# Reshaping a minibinder against a DUF2283 protein

The binder covers a surface of β-strands and adjoining loops, where hydrophobic side chains lie among acidic ones. This surface belongs to the target, a DUF2283 domain-containing protein from unclassified Candidatus Micrarchaeota.

Target sequence: MNRMQYDEDSDSLYVTISAKPAYLTAEISPRIGVDVTAEGRPVGVEILEASKVVSDLLQRKVERSEVKRLLCRINEDDAIYLNFTLGSEHAALALPKAYKSPIL

Starting binder, 87 residues: VSSLEERVEVVKEILRRHFPQVDDIVLEAEEEDSGVIMVKFKLKDDDDAPVGPRQRMSRESAEDDDAVYSFARRAINRARREAKAEQ

The predicted pose of the binder on its target:
């Protein structure tokens, strides 16, 4: 199953965590929204202006054409980690395993 | 303090400005008892089919152009993903 979907035209990146339907979106920053179940468990992450977000994570300018080649692996430990790889470069985004209260 | 109708028109104007290429999705907004604006997107050519789940927007967010843009982009993206999944 492809966990990552990137739309170059809108520069929007979606990473699927689980197949459960989303109840609400929790906005953790202006460009990063986390889709959660009614119980507050993440099911997906949407990153807007993904080329800018990845540029910040890698500390260099990353073009949309490069974001198309981005890979993402997900692992769960003390948090849910989105591990991004672009060639030999690596970065991670960490999310809570559960949100206590859905954002209203 | 703007009325609900005025806030809905502001949201619609912002959406039209930022998403002129999305003619198949229309915005419906209504205020809940809590004072939260609920926003729905529907496909123009299928008035009976929901585009995606309802999303909640605070009154403060409805007056913030960046927040409205982000909210609308996520809703449209979700609706398009759900449409693909049904095929």
């Amino acid at each position: 199953m492809n966990r990552m979907q990137y739309d170059e035209d809108s520069d929007s990146l979606y990473v699927t965590i689980s197949a459960k339907p989303a109840y609400l979106t929790a906005e953790i920053s202006p460009r990063i929204g986390v889709d959660v179940t009614a119980e507050g468990r993440p099911v997906g992450v949407e990153i807007l202006e993904a080329s800018k977000v990845v540029s910040d994570l890698l500390q260099r300018k990353v073009e949309r054409s490069e974001v198309k080649r981005l890979l993402c692996r997900i692992n769960e430990d003390d948090a849910i980690y989105l591990n991004f790889t672009l060639g030999s470069e690596h970065a991670a985004l960490a999310l809570p395993k559960a949100y206590k209260s859905p954002i209203l | 303090v703007s009325s609900l109708e005025e806030r809905v028109e502001v949201v619609k104007e912002i959406l039209r400005r930022h998403f002129p290429q999305v003619d198949d999705i229309v915005l419906e907004a209504e205020e809940e008892d809590s004072g939260v604006i609920m926003v729905k997107f529907k496909l123009k050519d299928d008035d009976d089919a929901p585009v995606g789940p309802r999303q909640r927007m605070s009154r403060e967010s409805a007056e913030d152009d960046d927040a409205v843009y982000s909210f609308a982009r996520r809703a449209i993206n979700r609706a398009r993903r759900e449409a693909k999944a049904e095929q």

All structures and binding outcomes here are computed, and none is measured.

At the start, the binder engages mostly through helix 3, whose arginines form salt bridges with target Glu27, Asp35 and Glu46. Binder strand 3 also rests against target Leu24. Every change below is made in the binder.

## Round 1

Predicted binding after p.Arg56Trp and p.Asn77Phe deteriorates relative to the start. Originally, Arg56 on strand 3 lies against target Leu24, and Asn77 on helix 3 hydrogen-bonds to target Ser12 and Glu46. The variant cannot be placed reliably, so its contacts are unknown. Phenylalanine cannot supply those hydrogen bonds, which is one plausible cost, though the bulky tryptophan may also contribute. The starting design is retained.

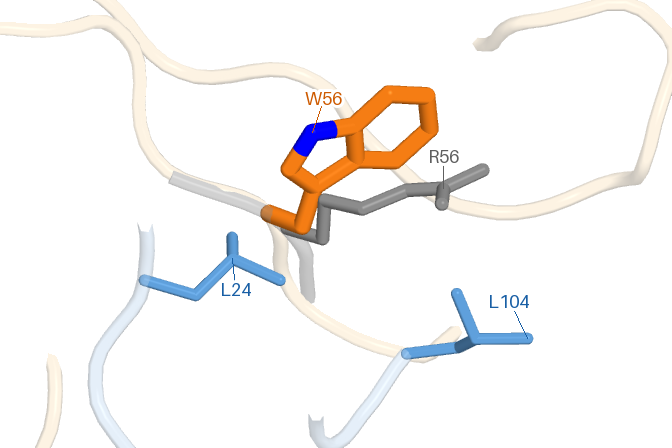
The p.Arg56Trp change is overlaid on the earlier pose, with the old side chain gray, the new one orange, and target Leu24 and Leu104 blue. Here and below, any dashes link polar atoms that lie close in one sampled model; the discussion ignores those that don't recur across predictions.

## Round 2

Given p.Gln55Tyr, p.Ser70Val and p.Arg73Asn, the binder is predicted to bind worse. Beforehand, Gln55 on strand 3 grazes target Thr25. On helix 3, Ser70 hydrogen-bonds to the backbone of target Pro30, and Arg73 leans on target Ser10 and Leu48. No dependable arrangement emerges for the variant. Losing the serine hydroxyl or the arginine's reach could be responsible, and all three changes are dropped.

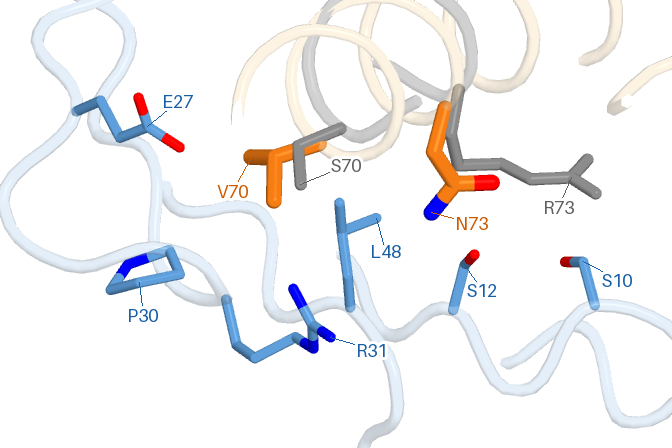
Changes p.Ser70Val and p.Arg73Asn are overlaid on the earlier pose near target Ser10, Pro30 and Leu48.

## Round 3

Applied to the starting design, p.Ser70Leu and p.Phe71Asn favor predicted binding. On helix 3, Leu70 trades serine's hydrogen bond for packing against target Pro30, Arg31 and Leu48. Asn71 hydrogen-bonds to target Glu27, where phenylalanine had no lasting contact. Each side chain appears to suit its surroundings, although their contributions cannot be separated.

Nearby, binder Arg56 gains a backbone hydrogen bond with target Glu27, while binder Arg74 loses its salt bridge to that residue. Both changes carry forward.

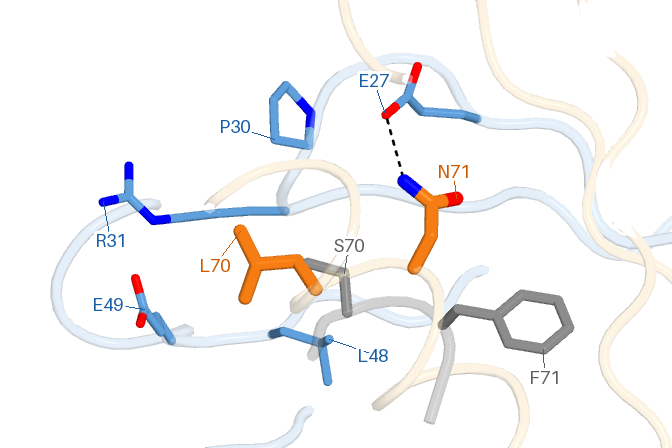
Changes p.Ser70Leu and p.Phe71Asn appear with target Glu27, Pro30, Arg31 and Leu48.

## Round 4

The variant with p.Arg56Asp and p.Ala67Pro is predicted to be strongly affinity-lowering. In the best design so far, Arg56 pairs its backbone with target Thr25 and Glu27, and Ala67 on helix 3 touches target Pro30. The variant has no trustworthy placement. Aspartate is a poor strand former and proline can distort a helix, so either might disturb the binding geometry. Neither is kept.

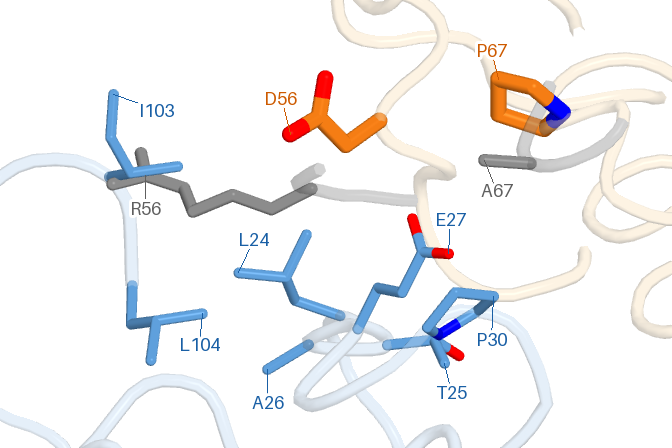
Changes p.Arg56Asp and p.Ala67Pro appear with target Leu24, Thr25, Glu27 and Pro30.

## Round 5

Together, p.Gln55Asn and p.Met57Arg severely impair predicted binding. Before these strand 3 changes, Gln55 hydrogen-bonds to target Thr25, and Met57 rests against target Glu27. Asparagine may be too short to keep the bond. Arginine might seem a natural partner for the glutamate, but the modelled complex is too uncertain to show any such pairing. Both are discarded.

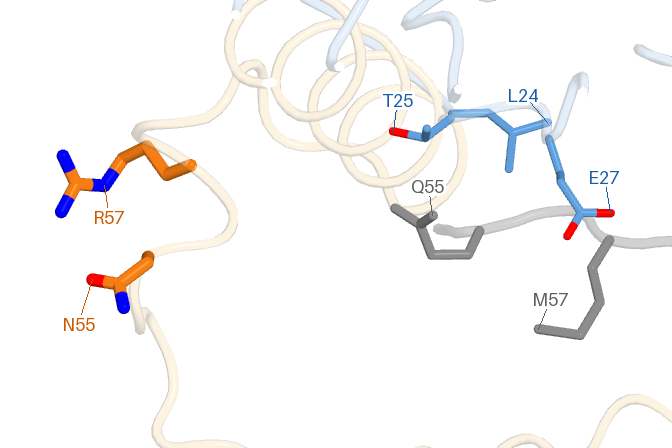
Changes p.Gln55Asn and p.Met57Arg are overlaid on the earlier pose beside target Leu24, Thr25 and Glu27.

## Round 6

The computed outcome of p.Gln55His and p.Ala72Gly is a more stable complex. His55 stays against target Thr25 without glutamine's hydrogen bond, and position 72 on helix 3 has no persistent target contact in either form. These local contacts do not explain the gain. Small adjustments along strand 3 may help, as binder Arg54 now meets target Leu24 and binder Ser58 hydrogen-bonds to target Glu27. Both changes carry forward.

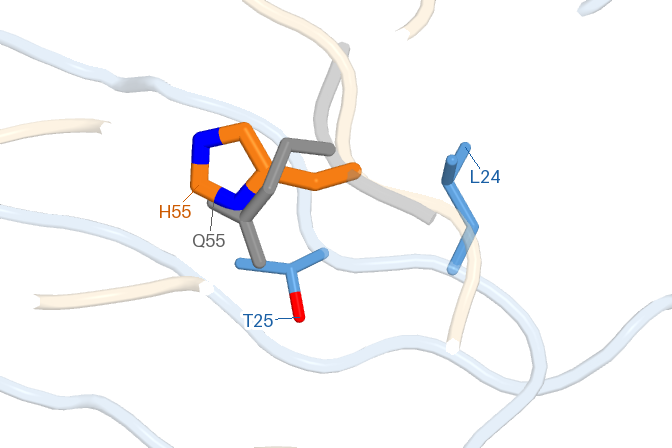
The p.Gln55His change appears with target Leu24 and Thr25.

## Round 7

Modelled binding after p.Met57Trp, p.Arg74Lys and p.Arg78Lys deteriorates. Trp57, like methionine, only brushes target Glu27. On helix 3, Lys74 hydrogen-bonds to the target backbone around Pro30 but loses arginine's packing with target Thr25 and Gly33. Lys78 forms a salt bridge with target Asp35, abandoning the stretch from Ala22 to Thr25. The new polar contacts may not repay the lost ones, and the changes are dropped.

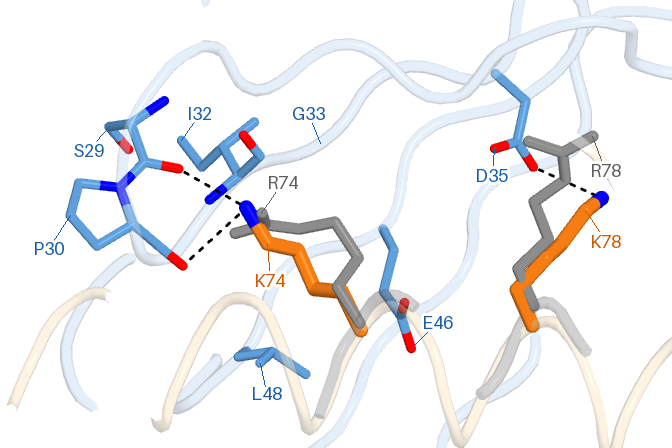
Changes p.Arg74Lys and p.Arg78Lys appear with target Ser29, Pro30, Ile32 and Asp35.

## Round 8

Given p.Arg56Ser and p.Arg78Gly, the binder is expected to bind about as well as the best design so far. Ser56 still hydrogen-bonds to the backbone of target Thr25 and Glu27, suggesting that strand pairing matters more here than arginine itself. Gly78 loses its hold on the target, while binder Pro53 settles against target Ala22, Tyr23 and Leu24, perhaps compensating. Neither change is adopted.

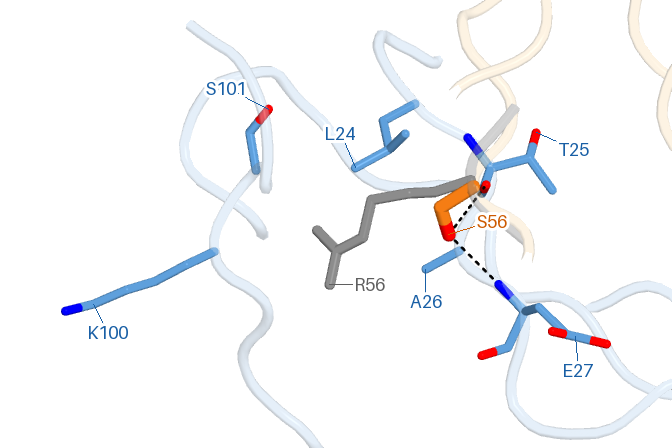
The p.Arg56Ser change appears with target Leu24, Thr25, Ala26 and Glu27.

## Round 9

Applied to the best design so far, p.Glu30Asp, p.Pro53Val and p.Ser58Thr favor predicted binding. On strand 3, Thr58 preserves serine's hydrogen bonds to target Glu27 and adds packing against it. Neither binder Asp30, in a loop, nor Val53, on strand 3, holds a steady contact. Threonine and valine both suit β-strands and may steady this one, though no change is tested alone. All three carry forward.

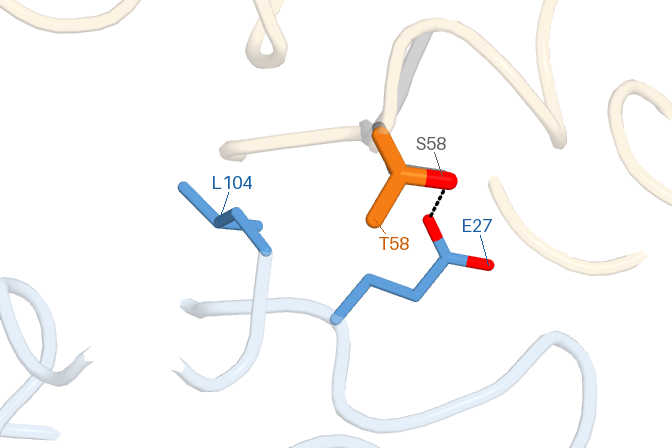
The p.Ser58Thr change appears with target Glu27 and Leu104.

## Round 10

The variant with p.Arg54Lys, p.Leu70Asp and p.Glu82Tyr has much lower predicted affinity. Previously, Arg54 on strand 3 engages target Tyr23 through Thr25, Leu70 sits against target Pro30, Leu48 and Glu49, and Glu82 on helix 3 skims target Ala22. The variant's position is unresolved. Aspartate at 70 seems poorly matched to a hydrophobic patch bordered by an acid, but the other changes may share the blame. None is kept.

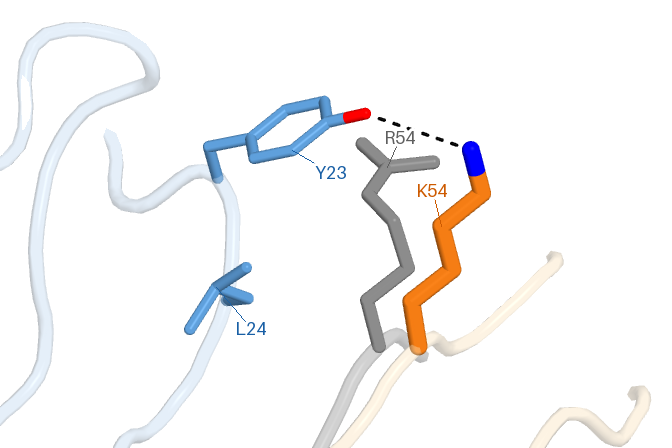
The p.Arg54Lys change appears with target Tyr23 and Leu24.

## Round 11

Predicted binding after p.Arg54His, p.Met57Glu and p.Ala67Lys remains comparable. His54 gives up arginine's contacts with target Tyr23 through Thr25, Glu57 has no steady partner, and Lys67 only grazes target Pro30. The binder shifts, loosening strand 3 while its Tyr69, Leu70 and Arg73 gain contact with target Glu49, Arg31 and Ser10, respectively. These gains may offset the losses. The best design so far stands.

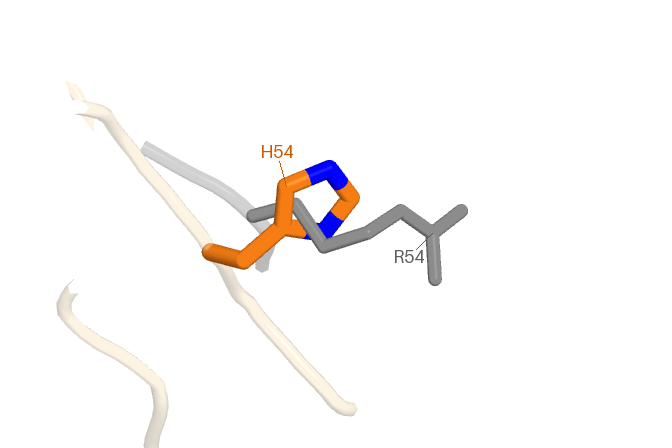
The p.Arg54His change is shown with the old binder overlaid on the new pose and no target residue near enough to draw.

## Round 12

Given p.Thr58Asp and p.Arg81Lys, the binder is predicted to bind far worse. Asp58 loses threonine's contacts with target Glu27, plausibly through charge repulsion. On helix 3, Lys81 keeps the salt bridge to target Asp35 but lacks arginine's contacts with target Glu46 and Tyr14. The binder also shifts, and its Arg54 leaves target Tyr23 and Leu24. Both changes are discarded.

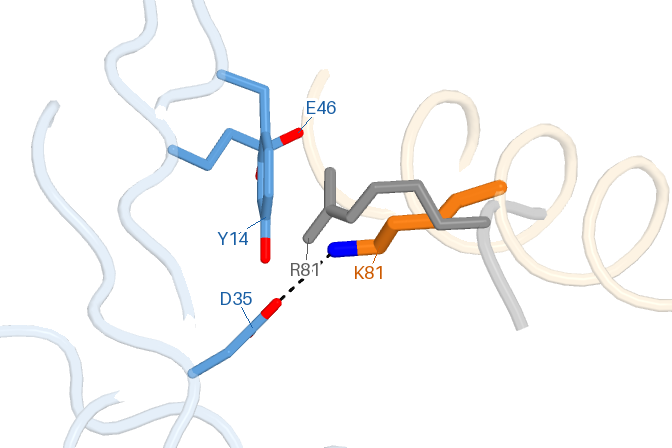
The p.Arg81Lys change appears with target Tyr14, Asp35 and Glu46.

## Round 13

Applied to the best design so far, p.Ala29Pro, p.Asp45Glu and p.Arg74Met favor modelled binding. Met74 gives up arginine's hydrogen bond to the target Pro30 backbone and nestles against target Pro30 through Gly33 and Leu48. A flexible nonpolar chain plausibly suits this largely hydrophobic patch. Binder positions 29, on strand 1, and 45, in a loop, have no steady target contact before or after, but could act through the fold. All three carry forward.

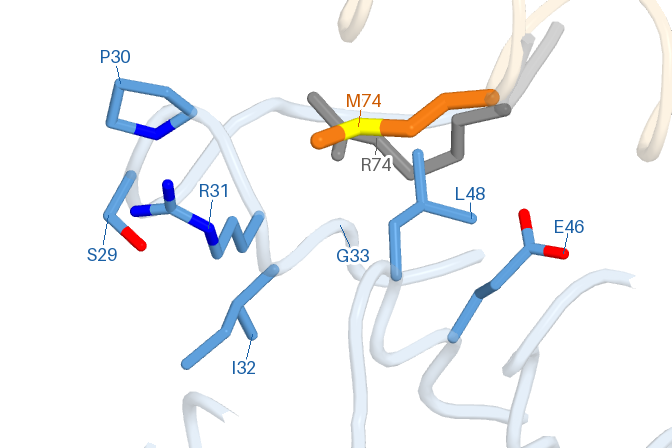
The p.Arg74Met change appears with target Pro30, Arg31, Ile32, Gly33 and Leu48.

## Round 14

The variant with p.Val36Ile and p.Ala67Asp is computed to be affinity-lowering. On strand 2, Ile36 reaches target Tyr23, where valine had no steady contact. Asp67 exchanges alanine's contact with target Pro30 for a position close to target Glu27, and the like charges probably repel. Binder Arg54 also loses its backbone pairing with target Thr25. Neither change is kept.

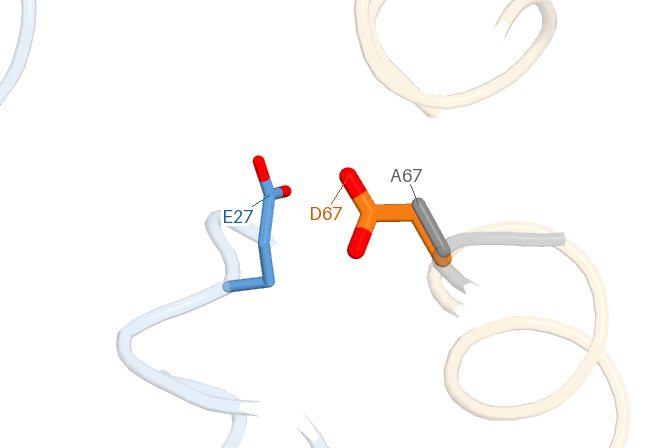
The p.Ala67Asp change appears beside target Glu27, with the old binder overlaid on the new pose.

## Round 15

Together, p.Met38Ala and p.Ala67Asp impair predicted binding. Ala38 on strand 2 loses methionine's faint contact with target Leu24, and Asp67 again approaches target Glu27. The binder shifts, pulling its Arg54 from target Tyr23 and Leu24. A second setback with a different companion change strengthens the inference that an acid at 67 is unfavorable. Both are dropped.

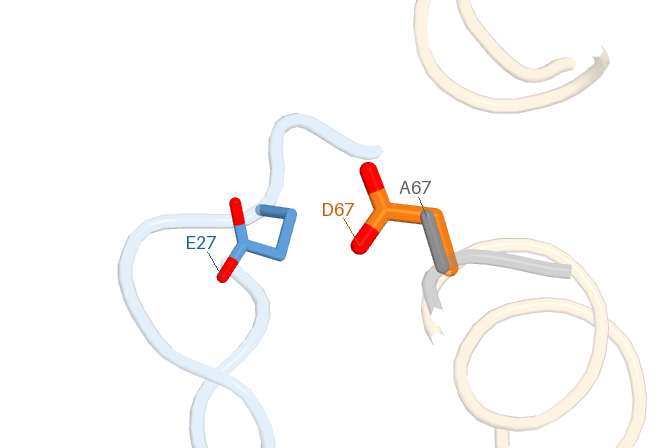
Target Glu27 is drawn beside p.Ala67Asp, with the old binder superimposed on this variant's pose.

## Round 16

The computed outcome of p.Glu31Asp, p.Leu70Arg and p.Arg81Lys is a less stable complex. Arg70 retains contact with target Leu48 and hydrogen-bonds to the target Pro30 backbone, but brings positive charge near target Arg31. Lys81 keeps target Tyr14 and Glu46 while losing Asp35, again suggesting that lysine cannot span the acids as arginine does. Binder loop position 31 remains without a steady contact. None is adopted.

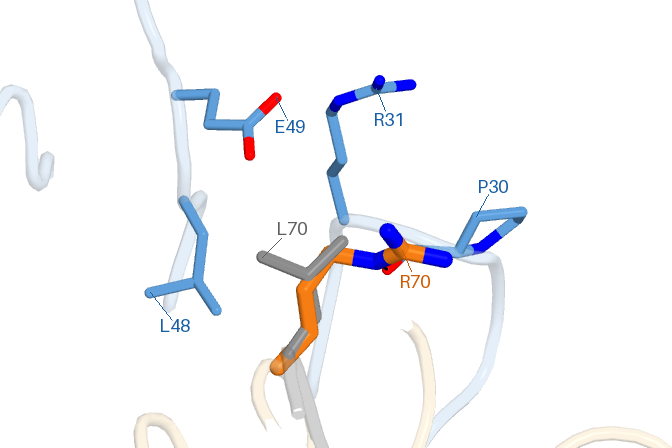
The p.Leu70Arg change appears with target Pro30, Arg31, Leu48 and Glu49.

## Round 17

Predicted binding after p.Asn71Ser and p.Arg81Ala deteriorates sharply. Beforehand, Asn71 hydrogen-bonds to target Glu27, and Arg81 engages target Tyr14, Asp35 and Glu46. No reliable complex emerges afterward. Alanine cannot form the salt bridges, and serine may fall short of the glutamate, so both sites could suffer. The changes are discarded.

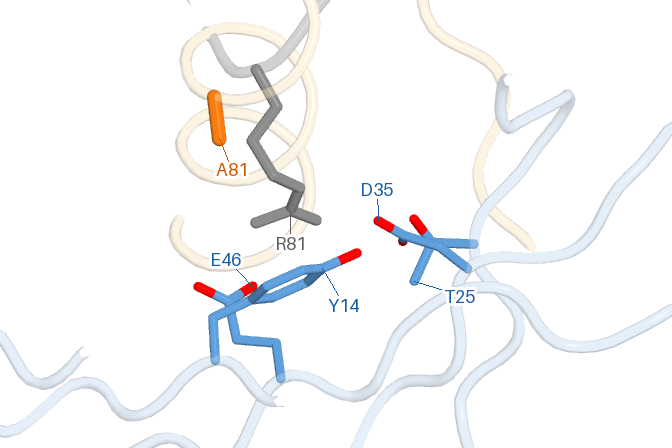
The p.Arg81Ala change is overlaid on the earlier pose near target Tyr14, Thr25, Asp35 and Glu46.

## The final design and what the target wants

The best design overall comes from round 13 and also carries the changes from rounds 3, 6 and 9. It is predicted to bind far better than the start, with a confidently modelled interface.

Final sequence: VSSLEERVEVVKEILRRHFPQVDDIVLEPDEEDSGVIMVKFKLKEDDDAPVGVRHRMTRESAEDDDAVYLNGRMAINRARREAKAEQ

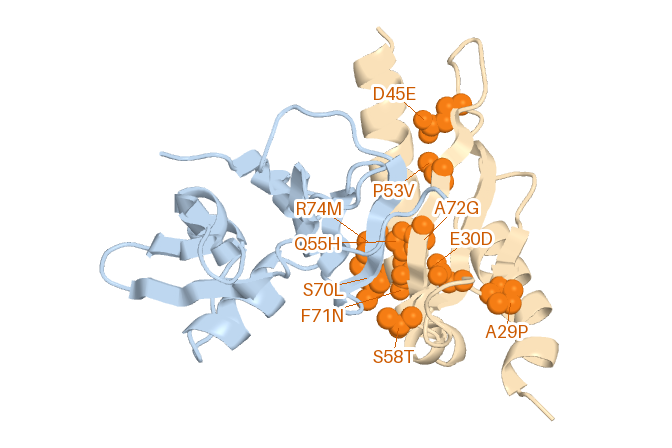
The whole final complex shows the target in pale blue and the binder in pale orange, with side chains that differ from the start as orange spheres.

The predictions favor a binder strand paired with target Tyr23 through Glu27, with a helix covering the neighboring surface. Because changes always come in groups, individual preferences remain inferences. On the strand, binder positions 54 and 56 supply backbone hydrogen bonds, and arginine is replaceable at either in some combinations. Binder His55 fits against target Thr25, while neutral hydrogen-bonding side chains, Thr58 and the helix's Asn71, suit target Glu27.

Along the helix, the predictions favor small Ala67 and nonpolar Leu70 and Met74 over the patch around target Pro30 and Leu48. They also favor keeping binder Arg73 by target Ser10 and Ser12, Asn77 by target Glu46, and especially Arg81 across target Asp35 and Glu46. Binder Arg78 appears more dispensable.

The predictions argue against aspartate at binder positions 56, 58 and 67, either charge at 70, and shorter replacements for Arg81.